# An antibody Fv against a Parafrankia DUF4333 protein

The target is a DUF4333 domain-containing protein from Parafrankia, possibly a single domain of it.

Target sequence: MASVSACSGSVSIGGPDAVAEPELEQRVATALAEQMNQPVPNIDCPGNLAAEVDASIQCVLSVTGDTTRYPVDVRVTSVNGDDDVRFSAQVGTTPLPTDG

Starting Fv, numbered sequentially along each chain: VH: QVQLLESGGKLVKPGGSLRLSCAASGFTFSKHNMIWIRQAPGKGLEWISYISDDDFLTIYADSLMGRFTISRDNAKNSLYLQMNSLRTEDTAVYYCARIEIDTLGGGPVFLYIDHWGQGTLVTVSS VL: DIVMTQSPLSLPVTPGEPASISCRSSQSLVNSGGLTPLEWYLQKPGQSPQLLIYLASKRASGVPDRFSGSGSGTDFTLKISRVEAEDAGVYYCMQNYGFSFTFGGGTKVEIK

A model of the two together, with the target as the first chain:
């Protein structure tokens, strides 16, 4: 959870049991942009990601001006305290079906 | 002068494990994303894995998911590749490489692989 | 995956003569920022690869001006205006546009 009122940068809601969707989206997008040699892509995750080793979520990658969408499988690789959650990512090579 | 030196490659039996190291010097290691790339004997180059400079995110090639783990220790200027469940097709020279991020005089950000290590040979054989 | 196809597979060249190596991608490499992340590497015998060209046409630091890269979209060319003995080795193109790094199969330049 992101902090709303302090320079500490955290939200005190019973401790972080999950990585907040906006933070996950931002950090994955930045890392993929650095690998993909593109402007920061849109990463749309369906929700928060549990802060537990091997917890996983499939997000959707898209690039502005391109209607093609790709799956991105994100998995928690380590949890060291409340705010130290690390991830691995796997970008699928088969585009997702287009929405009607 | 940028230097990358891999070590740890040796002969290993199928099913075995091996940890490779890459010692970095001549640049601020903690400010650079890093990758591993391999080259099987007589074959071309194949990307394996990527790790961000703060090790927040690791990214793996599709075919290697679950068997290899990239990591880094910024205090020791070192990059690692843990390889498990090794197979004969994993026989290759393994290179670490540095990613440089730049602009064209304030233009769009781009990246490229600007330095490669010397490589370390892993042989997986009975 | 973006497939990178190189030709020729082998290129015997007389010293002092020009050489040209082709690389084709299975899709356009022009990104939304207007850049073309296509790189060329040389792997000399017994050595690790070294960067020659990035962004399709930019020479890396220390690369002689006899090397030039050109092309756009899906078709790319590396040219060596006058081949020298030290240019022998395997040349690889690589795309850095997609969701993984993909290398061409290589072109072996041999000095006759």

All structures and binding effects here are computed predictions, not experimental measurements.

## The target's helix and the strand beside it

The first mutant combines heavy-chain Tyr50Lys and Phe110Met with light-chain Asn96Lys and Ser100Thr. The original residues at 50 and 100 border the target's Gln35, and those at 110 and 96 its Asn37. The set is predicted to be tolerated but is not kept. Heavy-chain Lys50 and light-chain Lys96 make hydrogen bonds involving backbone atoms, but heavy-chain Asp62 loses its bond to target Gln90, so gains and losses may cancel.

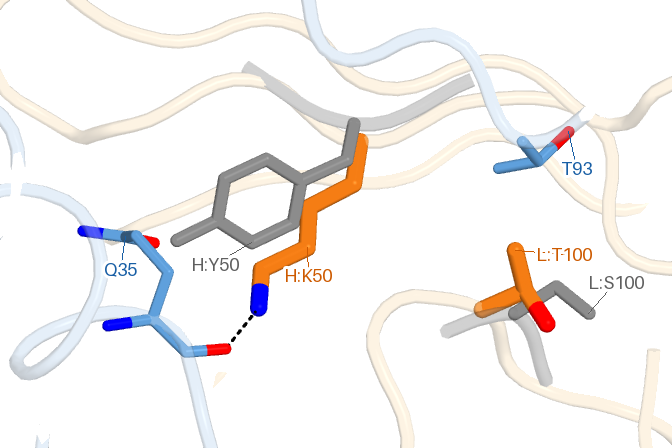
Heavy-chain Tyr50Lys and light-chain Ser100Thr near target Gln35 and Thr93, with old side chains gray, new ones orange and target residues blue. The close-ups each come from a single predicted structure, whose polar contacts are dashed; the discussion ignores those that don't recur across predictions.

Heavy-chain Phe56Arg comes with light-chain Tyr97Gln and Phe99Met. Phe56 rests against target Arg27 and Phe87, Tyr97 against Gln38, and Phe99 against a hydrophobic patch of Met36, Leu61, Tyr70 and Val91. This mutant is predicted to bind far more weakly. It has no reliable modelled pose, though an arginine beside target Arg27 could plausibly be repelled.

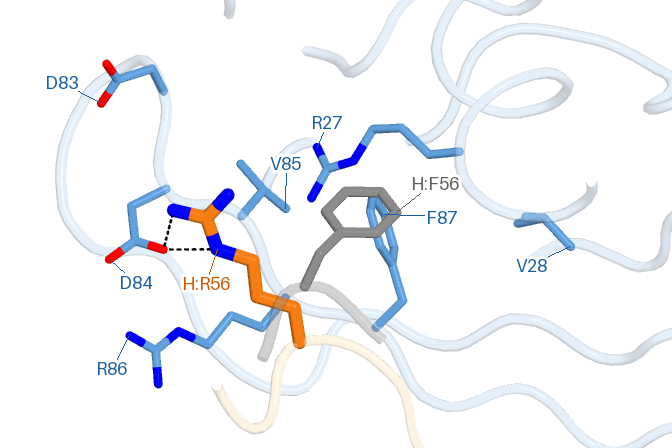
Heavy-chain Phe56Arg near target Arg27, Arg86 and Phe87.

Heavy-chain Leu57Gly removes a CDR-H2 side chain lying between the target's helix at Ala31 and its strand at Phe87 to Ala89. Alone, it is predicted to be severely damaging, leaving the binding mode uncertain. Glycine probably empties a hydrophobic space and loosens the loop.

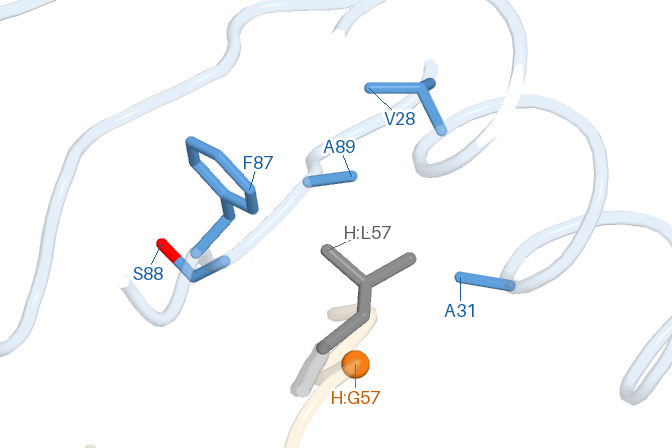
Heavy-chain Leu57Gly near target Ala31, Phe87 and Ala89.

Heavy-chain Phe56Gln and Leu57Ser make those two positions polar. They accompany light-chain Gly98Ala and Phe99Leu, both originally beside target Met36. The combination is predicted to impair binding greatly, and no dependable complex emerges. Shrinking heavy-chain 57 is a likely contributor, given the glycine result.

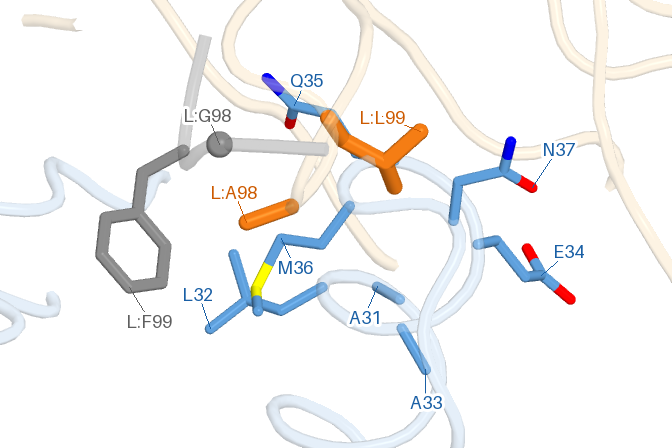
Light-chain Phe99Leu and Gly98Ala, overlaid on the earlier pose, with target Gln35, Met36 and Asn37.

## CDR-H3 and the hydrophobic patch

Heavy-chain Ile101Lys replaces a CDR-H3 residue that only grazes target Glu34. It is predicted to improve binding and becomes the parent sequence. The lysine has no persistent target contact, while light-chain Phe99 trades target Tyr70 for Leu32, Gln38 and Pro41. Long-range attraction to this acidic target may help, but the contacts do not explain the gain.

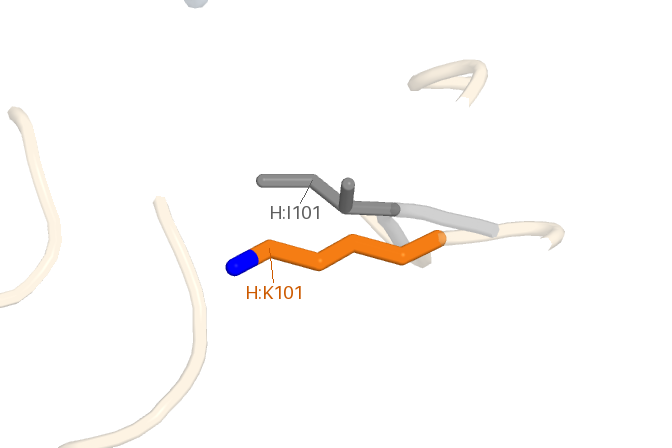
Heavy-chain Ile101Lys, with no target residue close enough to be drawn.

Heavy-chain Tyr50Lys and Ile59Arg are paired with light-chain Phe99Trp. Tyr50 hydrogen-bonds to the target's Gln35 backbone, Ile59 touches Leu32 and Gln35, and Phe99 occupies the patch. The mutant is predicted to bind more weakly. Lys50 keeps the bond and Trp99 still reaches the patch, but Arg59 makes only glancing contact. Heavy-chain Tyr60 and Asp62 also lose hydrogen bonds along the target's strand, suggesting disturbed pairing.

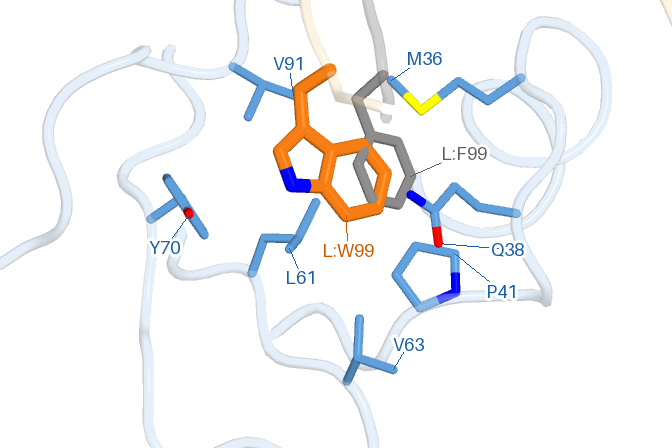
Light-chain Phe99Trp among target Met36, Leu61, Tyr70 and Val91.

Heavy-chain Ile59Arg is next combined with heavy-chain Phe56Leu, at the contact with target Arg27 and Phe87, and light-chain Phe99Tyr in the patch. This too is predicted to be damaging. Tyr99 remains in the patch, Leu56 moves to target Arg86, and heavy-chain Tyr60 again loses its backbone bond with target Ala89. The shared Arg59 is suspect, since a long charged side chain fits poorly where isoleucine meets target Leu32, but it is never tested alone.

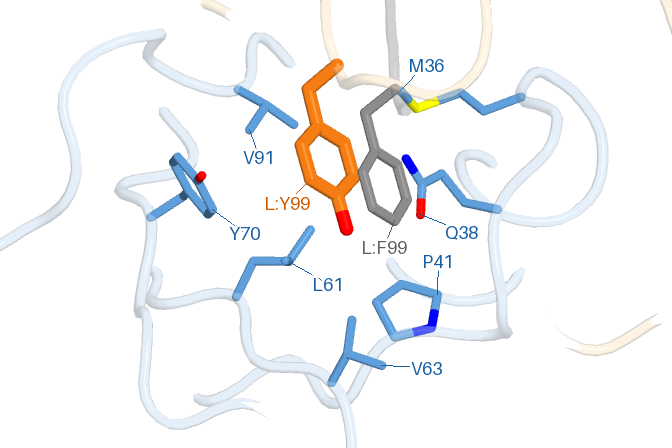
Light-chain Phe99Tyr among target Met36, Leu61, Tyr70 and Val91.

## CDR-H2 and the light-chain loops

Heavy-chain Leu57Ile reshapes the side chain touching target Ala31, Phe87 and Ser88. It is predicted to be tolerated, and the parent sequence stays. Isoleucine turns toward the helix, meeting target Ala31, Leu32 and Gln35, while some strand hydrogen bonds disappear. Hydrophobic bulk seems to matter more here than exact branching.

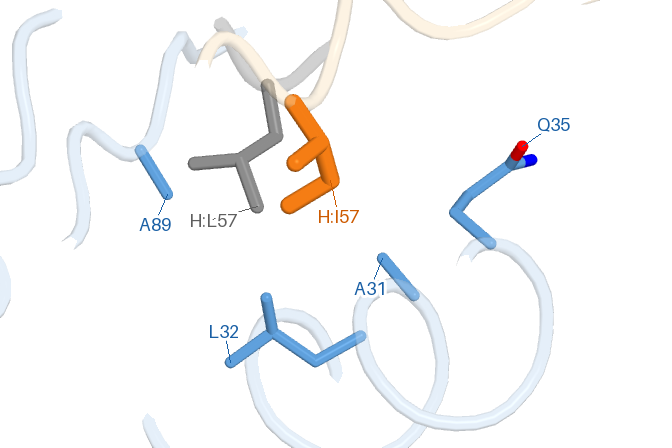
Heavy-chain Leu57Ile near target Ala31, Leu32, Gln35 and Ala89.

Heavy-chain Asp55Ser and Phe56Ile accompany light-chain Asn96Ser and Phe101Trp. Asp55 forms a salt bridge with target Arg86, Phe56 meets Arg27 and Phe87, and both light-chain residues border Met36. Predicted binding is essentially unchanged, and the mutant is set aside. Ser55 leaves the interface and Ile56 only brushes the strand, while Ser96 hydrogen-bonds to target Asn37. The salt bridge appears dispensable, at least in this combination.

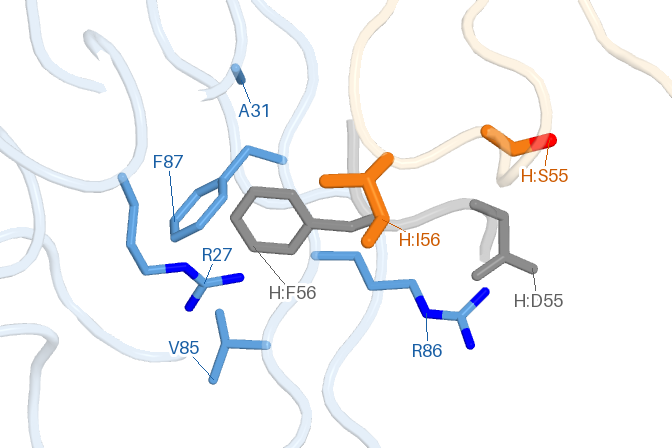
Heavy-chain Phe56Ile and Asp55Ser near target Arg27, Arg86 and Phe87.

Heavy-chain Phe56Glu puts an acid at the contact with target Arg27. With it come light-chain Asn31His and Tyr97Val, whose original residues engage the target's loop from Asn37 to Pro39. The set is predicted to impair binding, even though Glu56 forms a salt bridge with target Arg27 and His31 retains the bond to the Asn37 backbone. An exposed ion pair may not repay the lost nonpolar contact at 56 and 97.

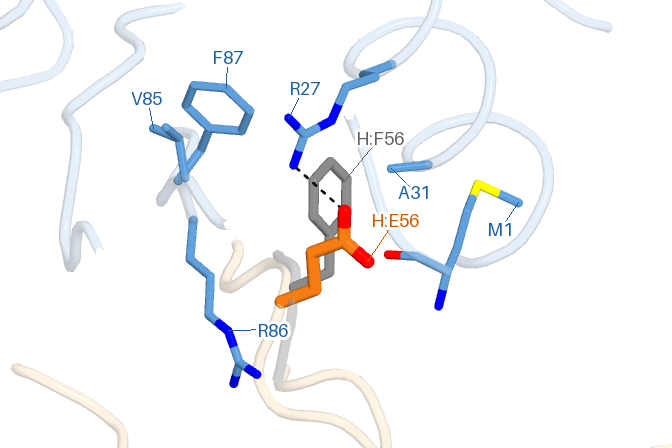
Heavy-chain Phe56Glu near target Arg27 and Phe87.

Light-chain Gly98Leu adds a side chain at a CDR-L3 position with no lasting target contact. It is predicted to be neutral and is not retained. Leucine reaches target Gln38, Val63 and Tyr70, but heavy-chain contacts with target Arg86 to Ser88 are lost, perhaps offsetting the gain.

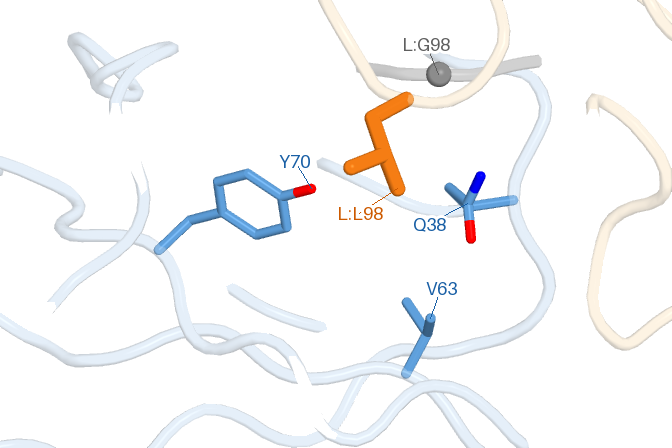
Light-chain Gly98Leu beside target Gln38, Val63 and Tyr70.

## The strand edge and the loop after the helix

Heavy-chain Tyr50His, Phe56Ile, Leu57Ile and Leu111Ile come together. Tyr50 and Leu111 flank target Gln35, while Phe56 and Leu57 contact Phe87. The mutant is predicted to bind more tightly and becomes the parent sequence. The Fv shifts along the target's strand: the backbone of heavy-chain Ile56 pairs with Ala89, and that of Thr58 exchanges Phe87 for Val91. Heavy-chain Ile57 lies against the helix, Ile111 meets target Met36, and the salt bridge to Arg86 goes. The new register may explain the gain, for which no single mutation can be credited.

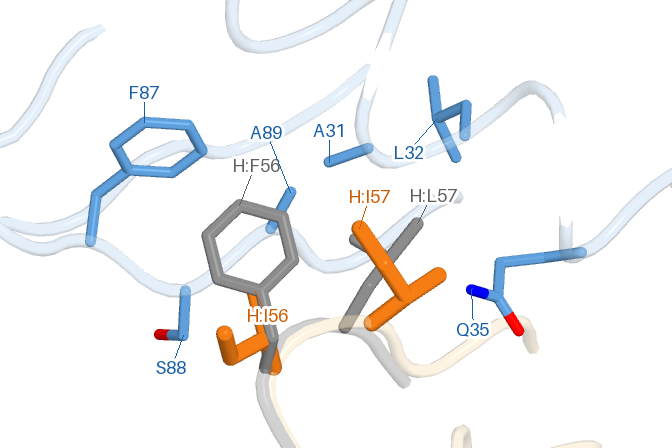
Heavy-chain Leu57Ile and Phe56Ile near target Ala31, Leu32, Phe87 and Ala89.

Heavy-chain Ile57Arg alters the contact with target Ala31, Leu32 and Gln35. It accompanies heavy-chain Phe110Leu near target Asn37 and light-chain Tyr97Phe at Gln38. These are predicted to be highly damaging, with no trustworthy pose. Burying a charge against the helix is the likeliest problem, although the mutations are not separated.

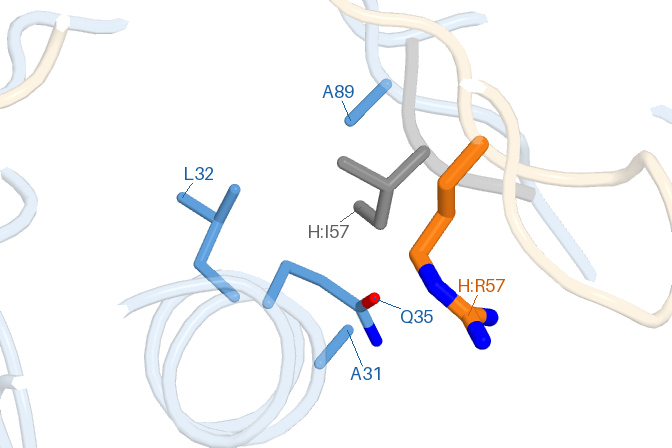
Heavy-chain Ile57Arg, overlaid on the earlier pose, near target Ala31, Leu32 and Gln35.

Heavy-chain His50Tyr restores the original residue beside target Gln35. Light-chain Tyr97Leu and Phe99Pro replace the rings against target Gln38 and the patch. The trio is predicted to be advantageous and becomes the parent sequence. Tyr50 hydrogen-bonds to both the backbone and side chain of Gln35, Leu97 pairs with the Asn37 backbone, and Pro99 touches Met36, Leu61, Tyr70 and Thr93. Proline may stiffen CDR-L3 while covering most of the patch, though its share of the gain is unknown.

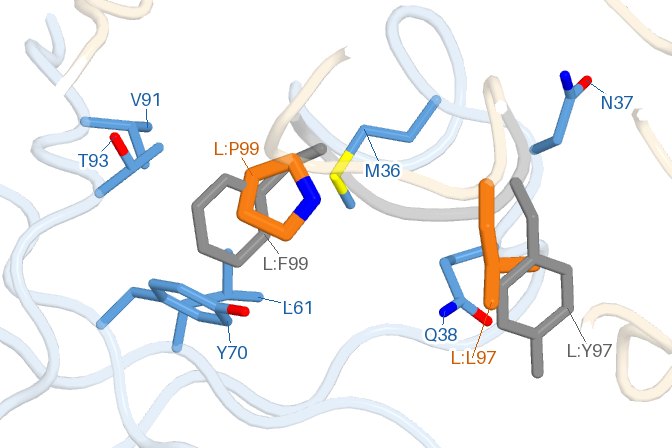
Light-chain Phe99Pro and Tyr97Leu with target Met36, Asn37, Gln38, Leu61 and Tyr70.

Heavy-chain Tyr50Phe removes the hydroxyl at target Gln35, and heavy-chain Ser52Arg enlarges a residue that skims the same glutamine. Light-chain Asn96Gly changes a position whose backbone bonds to target Asn37. The mutant is predicted to bind much more weakly. Gly96 keeps its bond, but Phe50 makes none, Arg52 leans on target Glu34, and the Fv moves back toward Arg86. Lost hydrogen bonds and added bulk may together unseat the new register.

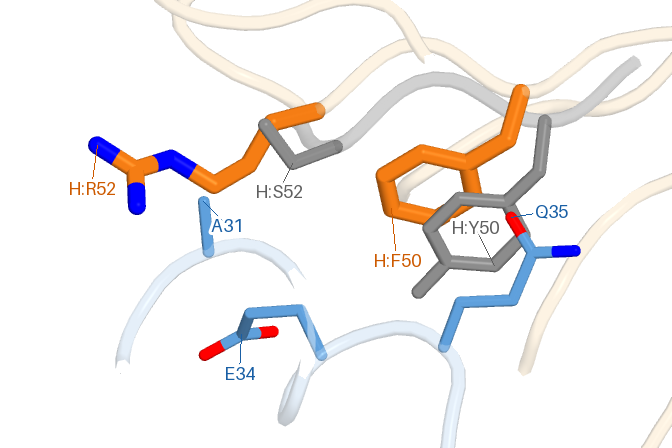
Heavy-chain Tyr50Phe and Ser52Arg near target Ala31, Glu34 and Gln35.

Heavy-chain Ser52Arg recurs with heavy-chain Thr58Ile, Phe110Tyr and Ile111Leu. Thr58 pairs with target Ala89 and Val91, while Phe110 and Ile111 border Asn37. The set is predicted to impair binding sharply. Ile58 keeps the pairing and Arg52 gains a salt bridge with target Glu34, yet heavy-chain Asn33 and Tyr50 lose their bonds to the Gln35 side chain. Arginine may crowd that site, as Asn33 loses this bond in both Arg52 mutants.

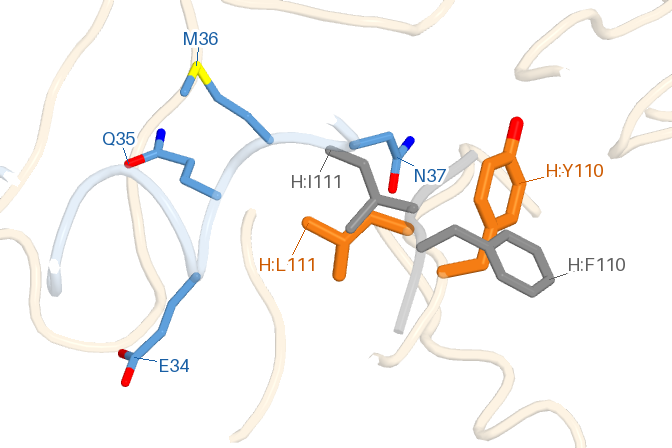
Heavy-chain Ile111Leu and Phe110Tyr near target Gln35, Met36 and Asn37.

Heavy-chain Ile111Thr, at target Met36, joins light-chain Ser32Asp and Gly33Lys near Pro39 and light-chain Ser100Asn at Thr93. The result is predicted to be strongly damaging. Thr111 gains a hydrogen bond to Asn37 but gives up Met36, Asp32 touches Pro39, and Lys33 finds no stable partner. The pose shifts and contacts with Thr93 weaken, suggesting that the extra polarity does not replace the lost fit.

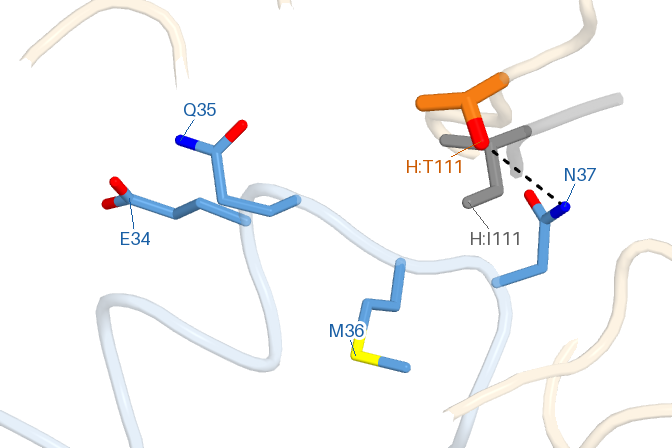
Heavy-chain Ile111Thr near target Met36 and Asn37.

## The interface as a whole

The best design carries heavy-chain Phe56Ile, Leu57Ile, Ile101Lys and Leu111Ile with light-chain Tyr97Leu and Phe99Pro. It is predicted to bind far more tightly than the starting Fv, with a confidently modelled interface.

Final sequence: VH: QVQLLESGGKLVKPGGSLRLSCAASGFTFSKHNMIWIRQAPGKGLEWISYISDDDIITIYADSLMGRFTISRDNAKNSLYLQMNSLRTEDTAVYYCARIEKDTLGGGPVFIYIDHWGQGTLVTVSS VL: DIVMTQSPLSLPVTPGEPASISCRSSQSLVNSGGLTPLEWYLQKPGQSPQLLIYLASKRASGVPDRFSGSGSGTDFTLKISRVEAEDAGVYYCMQNLGPSFTFGGGTKVEIK

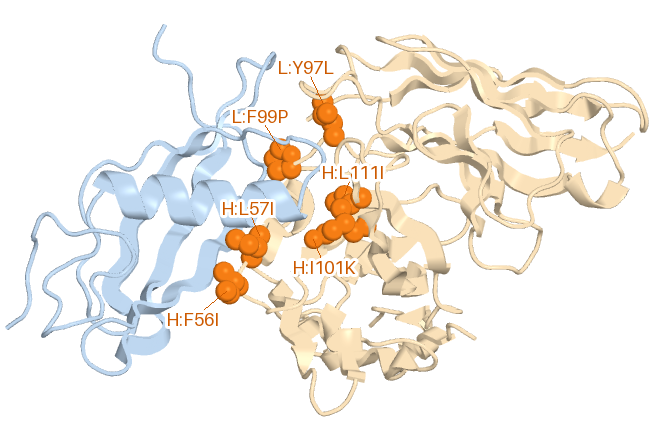
The final complex, with the target pale blue, the binder pale orange and side chains that differ from the start as orange spheres.

The predictions favor backbone pairing of heavy-chain 56, 58 and 60 with target Ala89, Val91 and Thr93. Beside it, heavy-chain 57 needs leucine or isoleucine against the helix, the clearest requirement from single mutations, and 59 is best left hydrophobic. Target Gln35 suits the hydrogen-bonding heavy-chain Asn33 and Tyr50, with a small residue at 52.

Around the following loop, the predictions favor aliphatic residues at heavy-chain 111 and light-chain 97, backbone bonds to target Asn37, and light-chain Pro99 on the patch, where phenylalanine also serves. Heavy-chain Lys101 is favored without a direct contact.

They argue against glycine at heavy-chain 57 and, on evidence from combined mutations only, against arginine at heavy-chain 52, 56, 57 or 59. Salt bridges to target Arg27, Glu34 or Arg86 appear not to be worth sacrificing strand pairing or hydrophobic fit.